# Designing a nanobody against a DUF1659 protein

The target is a DUF1659 domain-containing protein from Vagococcus lutrae, possibly a single domain of it: MKEWISNQVELHFAVDGEEKMKKQTISNIIQNPAESDVLAYARLIERLVPEKMNLDSTVLVEKTRFTA

The starting binder is a 126-residue nanobody: QVQLVESGGGLVQAGGSLRLSCAVSGRISSNAYMGWFRQAPGKEREFVATIIAGDDEPLYADSVKGRFTISRDTAKNMVFLQMNSLKIEDTALYYCAVLNLVLLGRSGSGLAYLYWGQGTQVTVSS

The two are predicted to dock like this:
């Protein structure tokens, strides 16, 4: 049996003056989210982070369970 | 239909402490972003701190790191800003902000709404 469990969206930020990127995670994302919605969320969250953080990429993380 | 009411501002001497509260009325998602911003007279609104419901670490402006702590009471739908070691430069109108990510149902809309409060004044004197 194949069962979708959950989705998360990871926002990966480049930080001015730092080598390591920072990640912010949005949980409880619906199944099969539209790309345009995911990117719109990311742009809105960018307004709520320090100015030195610049959005580099957005990653959809899907979790699915398989059982016999 | 989300409303934000800030409280806890006031007049305080430099080196003192204040605790700001933001009461959020209305329905917000478990993955909402919540934060504090501030605006001093003649200046642009600037980021202070944000917190998301989840395991991610809160974010702070460099100017407040180590002095301010953001926290959330999920059961009461409140967000707080503990401000310690206050400086004259912290004088500003402090705003609560909520980005509500409305992801309803299996085929729900990916709607997102950014709400702002009216602000609470913090004045730090020498």
């Amino acid at each position: 049996m194949k069962e979708w469990i959950s989705n998360q969206v990871e926002l990966h930020f480049a930080v001015d003056g730092e080598e390591k990127m920072k990640k912010q995670t949005i949980s409880n994302i619906i199944q099969n989210p539209a790309e345009s919605d995911v990117l719109a969320y990311a742009r809105l969250i960018e307004r709520l982070v320090p100015e030195k953080m610049n959005l580099d990429s957005t990653v959809l993380v899907e979790k699915t369970r398989f059982t016999a | 239909q989300v409303q934000l009411v800030e409280s806890g501002g006031g007049l305080v001497q430099a080196g003192g402490s204040l605790r700001l509260s933001c009461a959020v009325s209305g329905r917000i998602s478990s993955n909402a972003y919540m934060g504090w911003f501030r605006q001093a007279p003649g200046k642009e609104r600037e980021f202070v701190a944000t917190i998301i419901a989840g395991d991610d670490e809160p974010l702070y402006a460099d100017s407040v790191k180590g002095r301010f702590t953001i926290s959330r009471d999920t059961a009461k739908n409140m967000v707080f800003l503990q401000m310690n070691s206050l400086k004259i430069e912290d004088t500003a109108l402090y705003y609560c902000a909520v980005l509500n990510l409305v992801l309803l149902g299996r085929s729900g809309s990916g709607l997102a709404y950014l709400y702002w409060g009216q602000g609470t004044q913090v004045t730090v004197s020498s």

The site combines a largely hydrophobic helical face (target Y41, L44, I45, L48), a strand (Q24 to I26) and neighbouring loops. Numbering is sequential along each chain, not by antibody convention, and every replacement is in the binder. All structures and outcomes here are computed predictions, untested by experiment.

## Round 1: D56->N, A112->P

What do an amide in CDR2 and a proline in CDR3 do? Together they outperform the start in silico and are carried forward. Binder N56 keeps the hydrogen bond to target T25's backbone, while P112 touches target L44 as well as Y41, plausibly covering more hydrophobic surface.

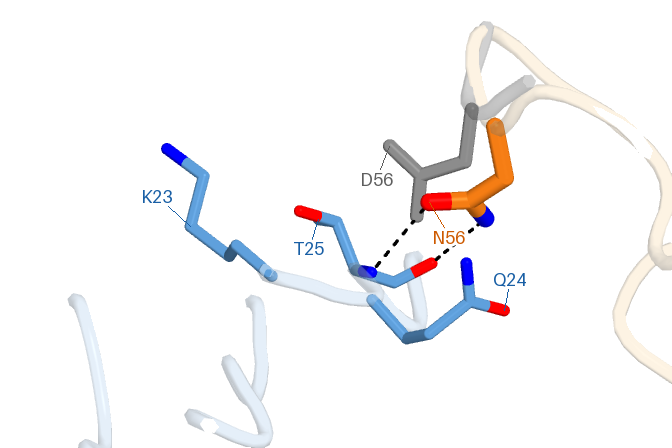
D56->N beside target Q24 and T25, with old side chains gray, new ones orange and target residues blue. Here and below, any dashes link polar atoms that lie close in one sampled model; only those that persist from model to model count as bonds in the text.

## Round 2: Y33->M, N56->S, P112->Y

What if all three CDRs change? The variant is far inferior to the running best by the score. It has no reliable pose, so contacts cannot explain the drop.

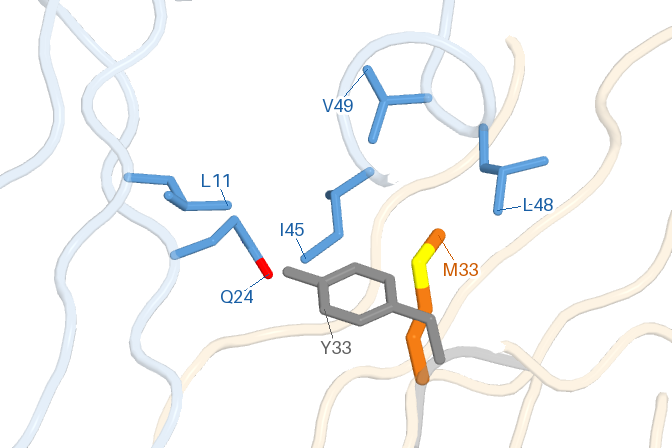
Y33->M near target Q24, I45 and L48.

## Round 3: L104->I, P112->I

How do two CDR3 isoleucines fare? They underperform in silico. Binder 104 keeps target I29 but loses D37 and Y41, and 112 loses target L44. Shape seems to matter beyond hydrophobicity.

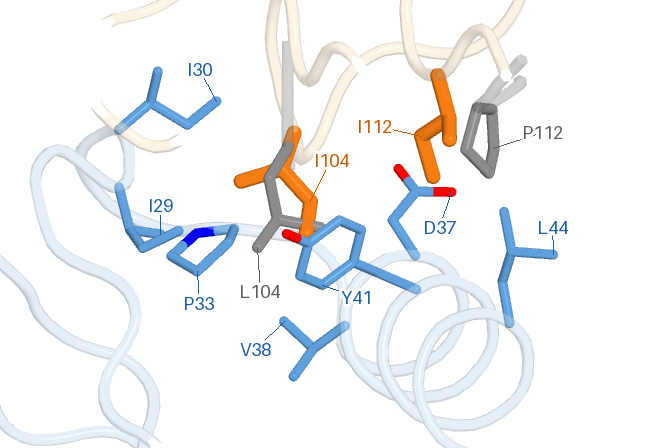
L104->I and P112->I near target I29, D37, Y41 and L44.

## Round 4: S30->H, Y33->F, L59->Q

What follows from these CDR1 and CDR2 replacements? Binding becomes much less likely, by the model. Binder 30 and 33 lose hydrogen bonds to target N28 and Q24, respectively. Polar Q59 gives up packing against target Q24 and V49.

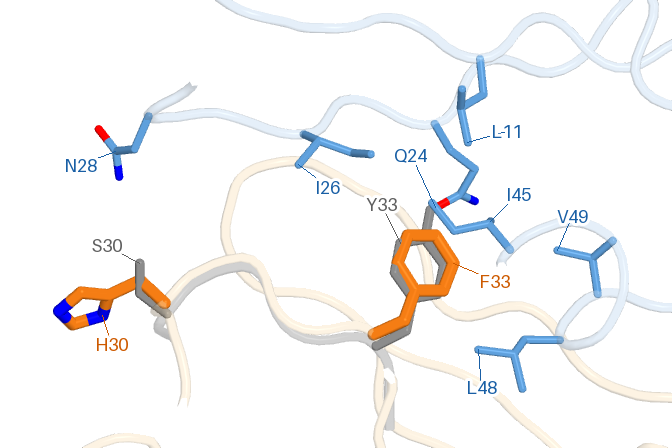
Y33->F and S30->H near target Q24, N28 and L48.

## Round 5: N31->D, G105->E

Do acids in CDR1 and CDR3 matter? The score is about level, and the running best stays. Binder 31 trades target I26 and S27 for a hydrogen bond to N28, while 105 remains peripheral.

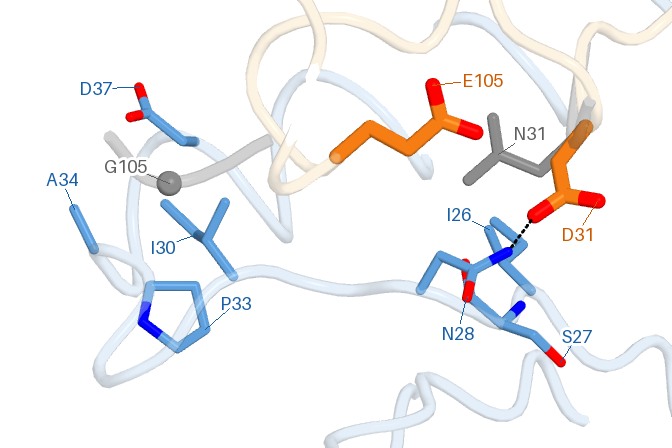
N31->D and G105->E near target S27, N28 and I30.

## Round 6: Y33->W, P112->M

What about larger side chains in CDR1 and CDR3? This pair is inferior by the score. Binder W33 adds target I26 and V49 but loses the Q24 hydrogen bond. M112 exchanges target L44 for D37, and binder L101 loses target I26.

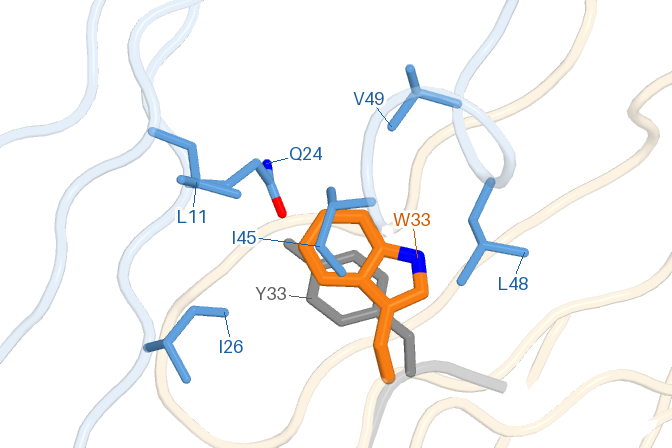
Y33->W near target Q24, I26 and V49.

## Round 7: N100->G, L101->M

How does CDR3 take these adjacent replacements? The design underperforms in silico. Binder 100 only grazes the target either way, but M101 loses leucine's packing against target I26 and Y41, the likelier cause.

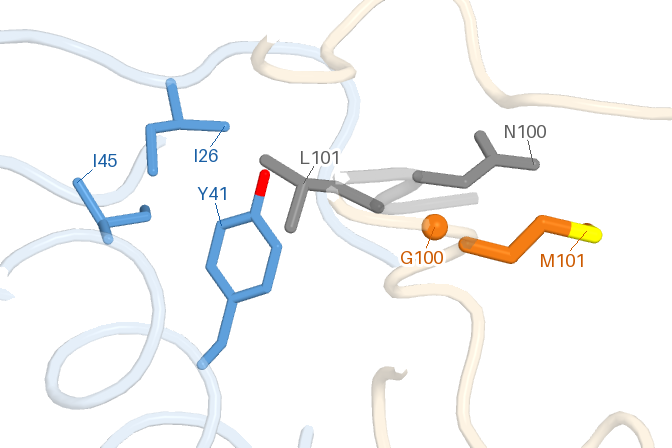
L101->M and N100->G near target I26 and Y41.

## Round 8: N31->S, L99->Y, L101->R

What happens with serine in CDR1 and tyrosine and arginine in CDR3? The model finds binding far less likely and gives no dependable pose. Both leucines lie against hydrophobic target residues in the running best, so bulk or charge may fit poorly.

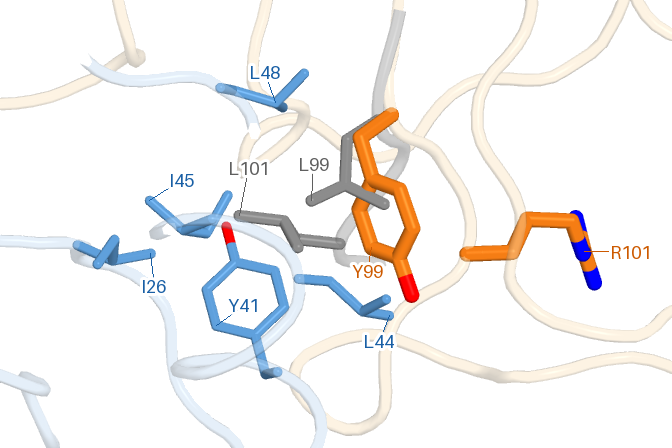
L99->Y and L101->R near target Y41, I45 and L48.

## Round 9: L59->G, L104->E

What if CDR2 and CDR3 each exchange a leucine? The result is greatly inferior by the score, with an uncertain pose. Glycine removes a side chain that covers target V49, P50 and M53, and glutamate might repel target D37.

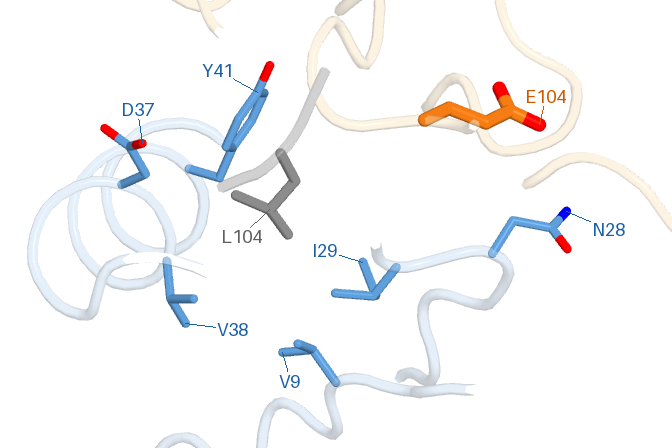
L104->E near target D37 and Y41, with the variant laid onto the earlier design's pose.

## Round 10: L59->F, G110->A, P112->H

How does a CDR2 aromatic fare with two CDR3 replacements? The trio underperforms heavily in silico. Binder F59 keeps leucine's partners, A110 gains target D37, and H112 loses target Y41. These modest shifts hardly explain so large a drop.

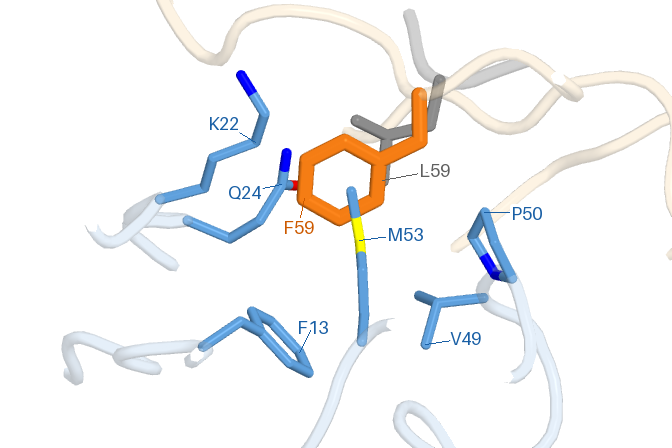
L59->F near target Q24, V49, P50 and M53.

## Round 11: Y33->I, I52->F

What if CDR1 trades away a ring and CDR2 gains one? The design is more likely to bind, by the model, and becomes the running best. Binder I33 leaves target Q24 but retains I45 and L48. Binder 52, previously marginal, now packs against target L11, Q24, I26 and I45. The smaller 33 may make room for that ring.

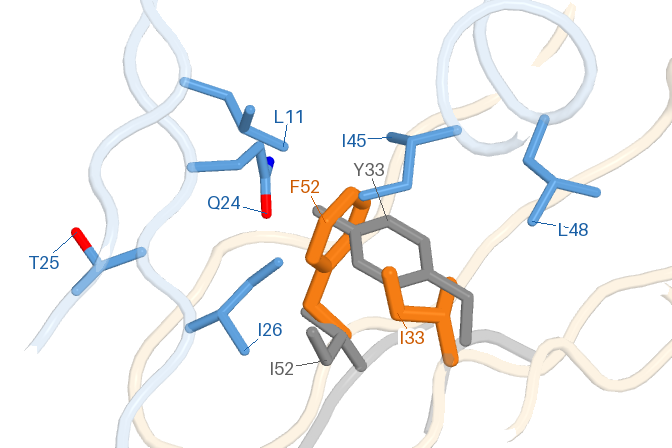
Y33->I and I52->F near target L11, Q24, I26 and I45.

## Round 12: L103->G, G105->L

Does moving a leucine along CDR3 matter? The variant roughly ties in silico and is not kept. Binder G103 loses packing on target D37 and Y41 but keeps its backbone hydrogen bond to Y41. L105 gains target N28, while binder F52 loses target L11 and I26.

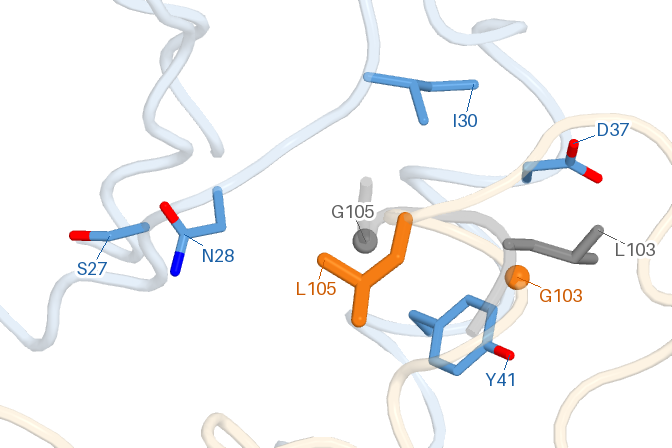
L103->G and G105->L near target N28, D37 and Y41.

## Round 13: L103->G, G105->I, S107->G

And with isoleucine at 105 and another CDR3 glycine? This version is superior by the score and is carried forward. Binder G103 again bonds to target Y41, while I105 and G107 only brush the target. Direct contacts leave the gain unexplained; loop shape may contribute.

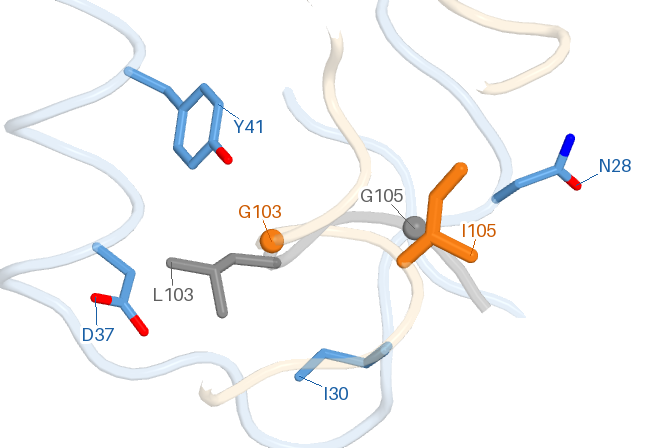
L103->G and G105->I near target N28, I30 and Y41.

## Round 14: F52->Y, L104->R

What do a CDR2 hydroxyl and a CDR3 positive charge bring? They underperform in silico. Binder Y52 adds target I26, and R104 forms a salt bridge with target D37. However, 104 loses packing on target I29, V38 and Y41 and its backbone bond with I30, which may outweigh the charge pairing.

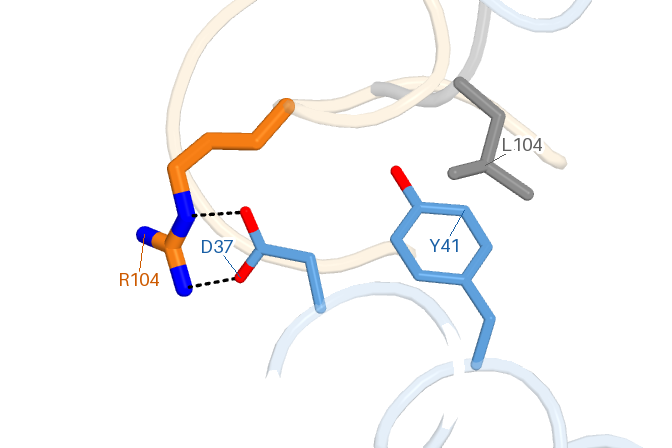
L104->R near target D37 and Y41, with the old binder laid onto the new pose.

## Round 15: L59->W, P112->A

What if CDR2 takes tryptophan and CDR3 regains alanine? Binding is less likely, by the model. Binder W59 additionally reaches target F13 and K22, but A112 loses target A40 and L44, and binder L99 loses target Y41. Weaker helix coverage may be responsible.

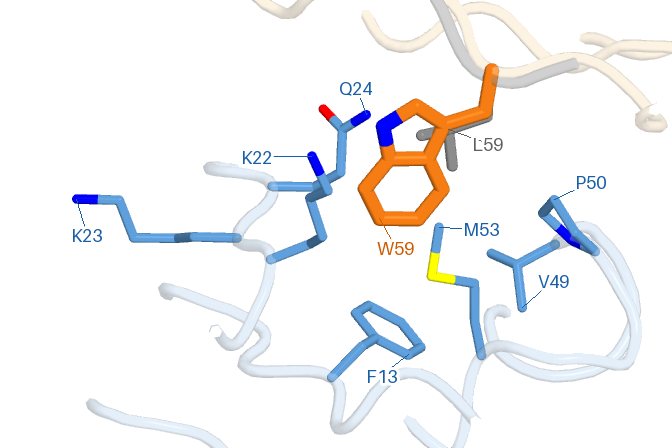
L59->W near target F13, K22 and M53.

## Round 16: I105->W, L114->F

How do two more CDR3 aromatics fare? They are inferior by the score. Binder W105 stays peripheral, and F114 extends from target L48 to L44 and R47. Binder L99 and P112 lose target Y41 and A40, respectively, suggesting that added bulk shifts the loop.

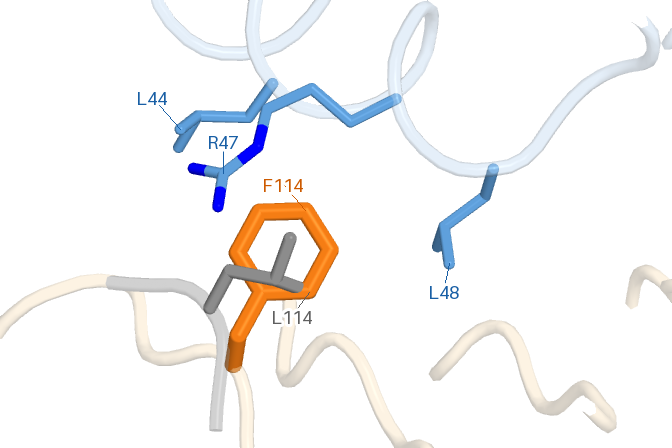
L114->F near target L44, R47 and L48.

## Round 17: F52->V, L59->Y, L101->F

What comes of redistributing rings across CDR2 and CDR3? The variant underperforms by a wide margin in silico. Binder F101 adds target I45, but V52 scarcely reaches the target, Y59 loses target Q24 and V49, and binder E57 loses its backbone bond to Q24. The hold on the strand appears to loosen.

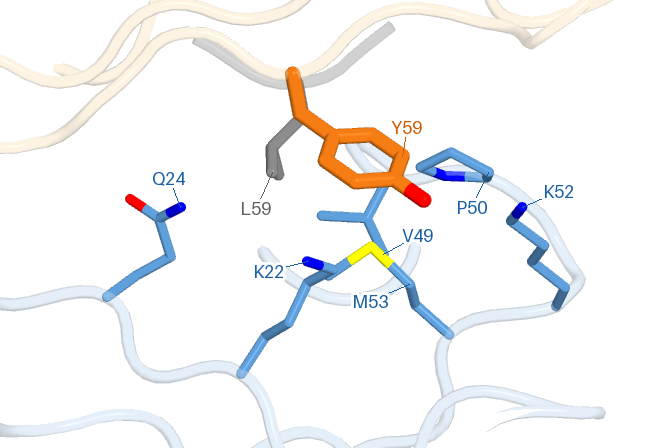
L59->Y near target K22, Q24, V49 and P50.

## The final design

The overall best comes from round 13 and carries Y33->I, I52->F, D56->N, L103->G, G105->I, S107->G and A112->P. It far outperforms the start in silico, with a confidently predicted interface.

Its sequence is: QVQLVESGGGLVQAGGSLRLSCAVSGRISSNAIMGWFRQAPGKEREFVATIFAGDNEPLYADSVKGRFTISRDTAKNMVFLQMNSLKIEDTALYYCAVLNLVGLIRGGSGLPYLYWGQGTQVTVSS

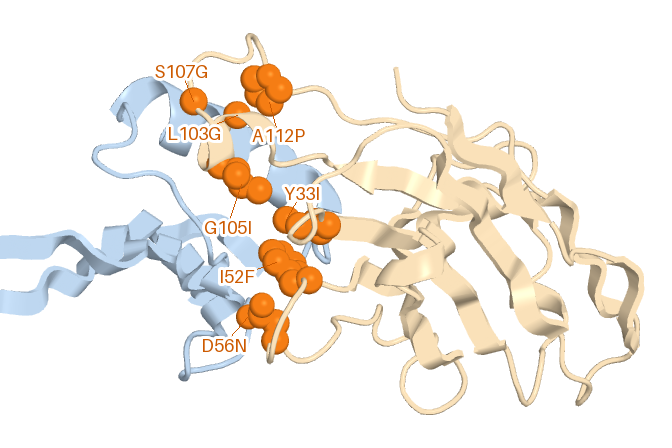
The final complex, with the target pale blue, the binder pale orange and side chains differing from the start as orange spheres.

## What this target wants from a binder

The predictions favor close hydrophobic coverage of the target helix from Y41 to L48, supplied by binder I33, L99, L101, P112 and L114, with framework F37 and F47 on target L48. They also favor an aromatic at binder 52, paired with the smaller I33, against target Q24 and I45. Leucine suits both flanks: binder 59 by target V49, P50 and M53, and binder 104 by target I29, V38 and Y41.

Polar contacts complete the modelled interface. Binder N31, T50 and N56 hydrogen-bond to the target backbone, the backbones of binder E57, G103 and L104 bond to target Q24, Y41 and I30, respectively, and binder D62 pairs with target K52.

The predictions argue against charge at binder 101 or 104, extra bulk at 59, 99 or 114, and giving up P112; added contacts alone do not ensure a gain. Because replacements always come in groups, each single-position preference remains an inference.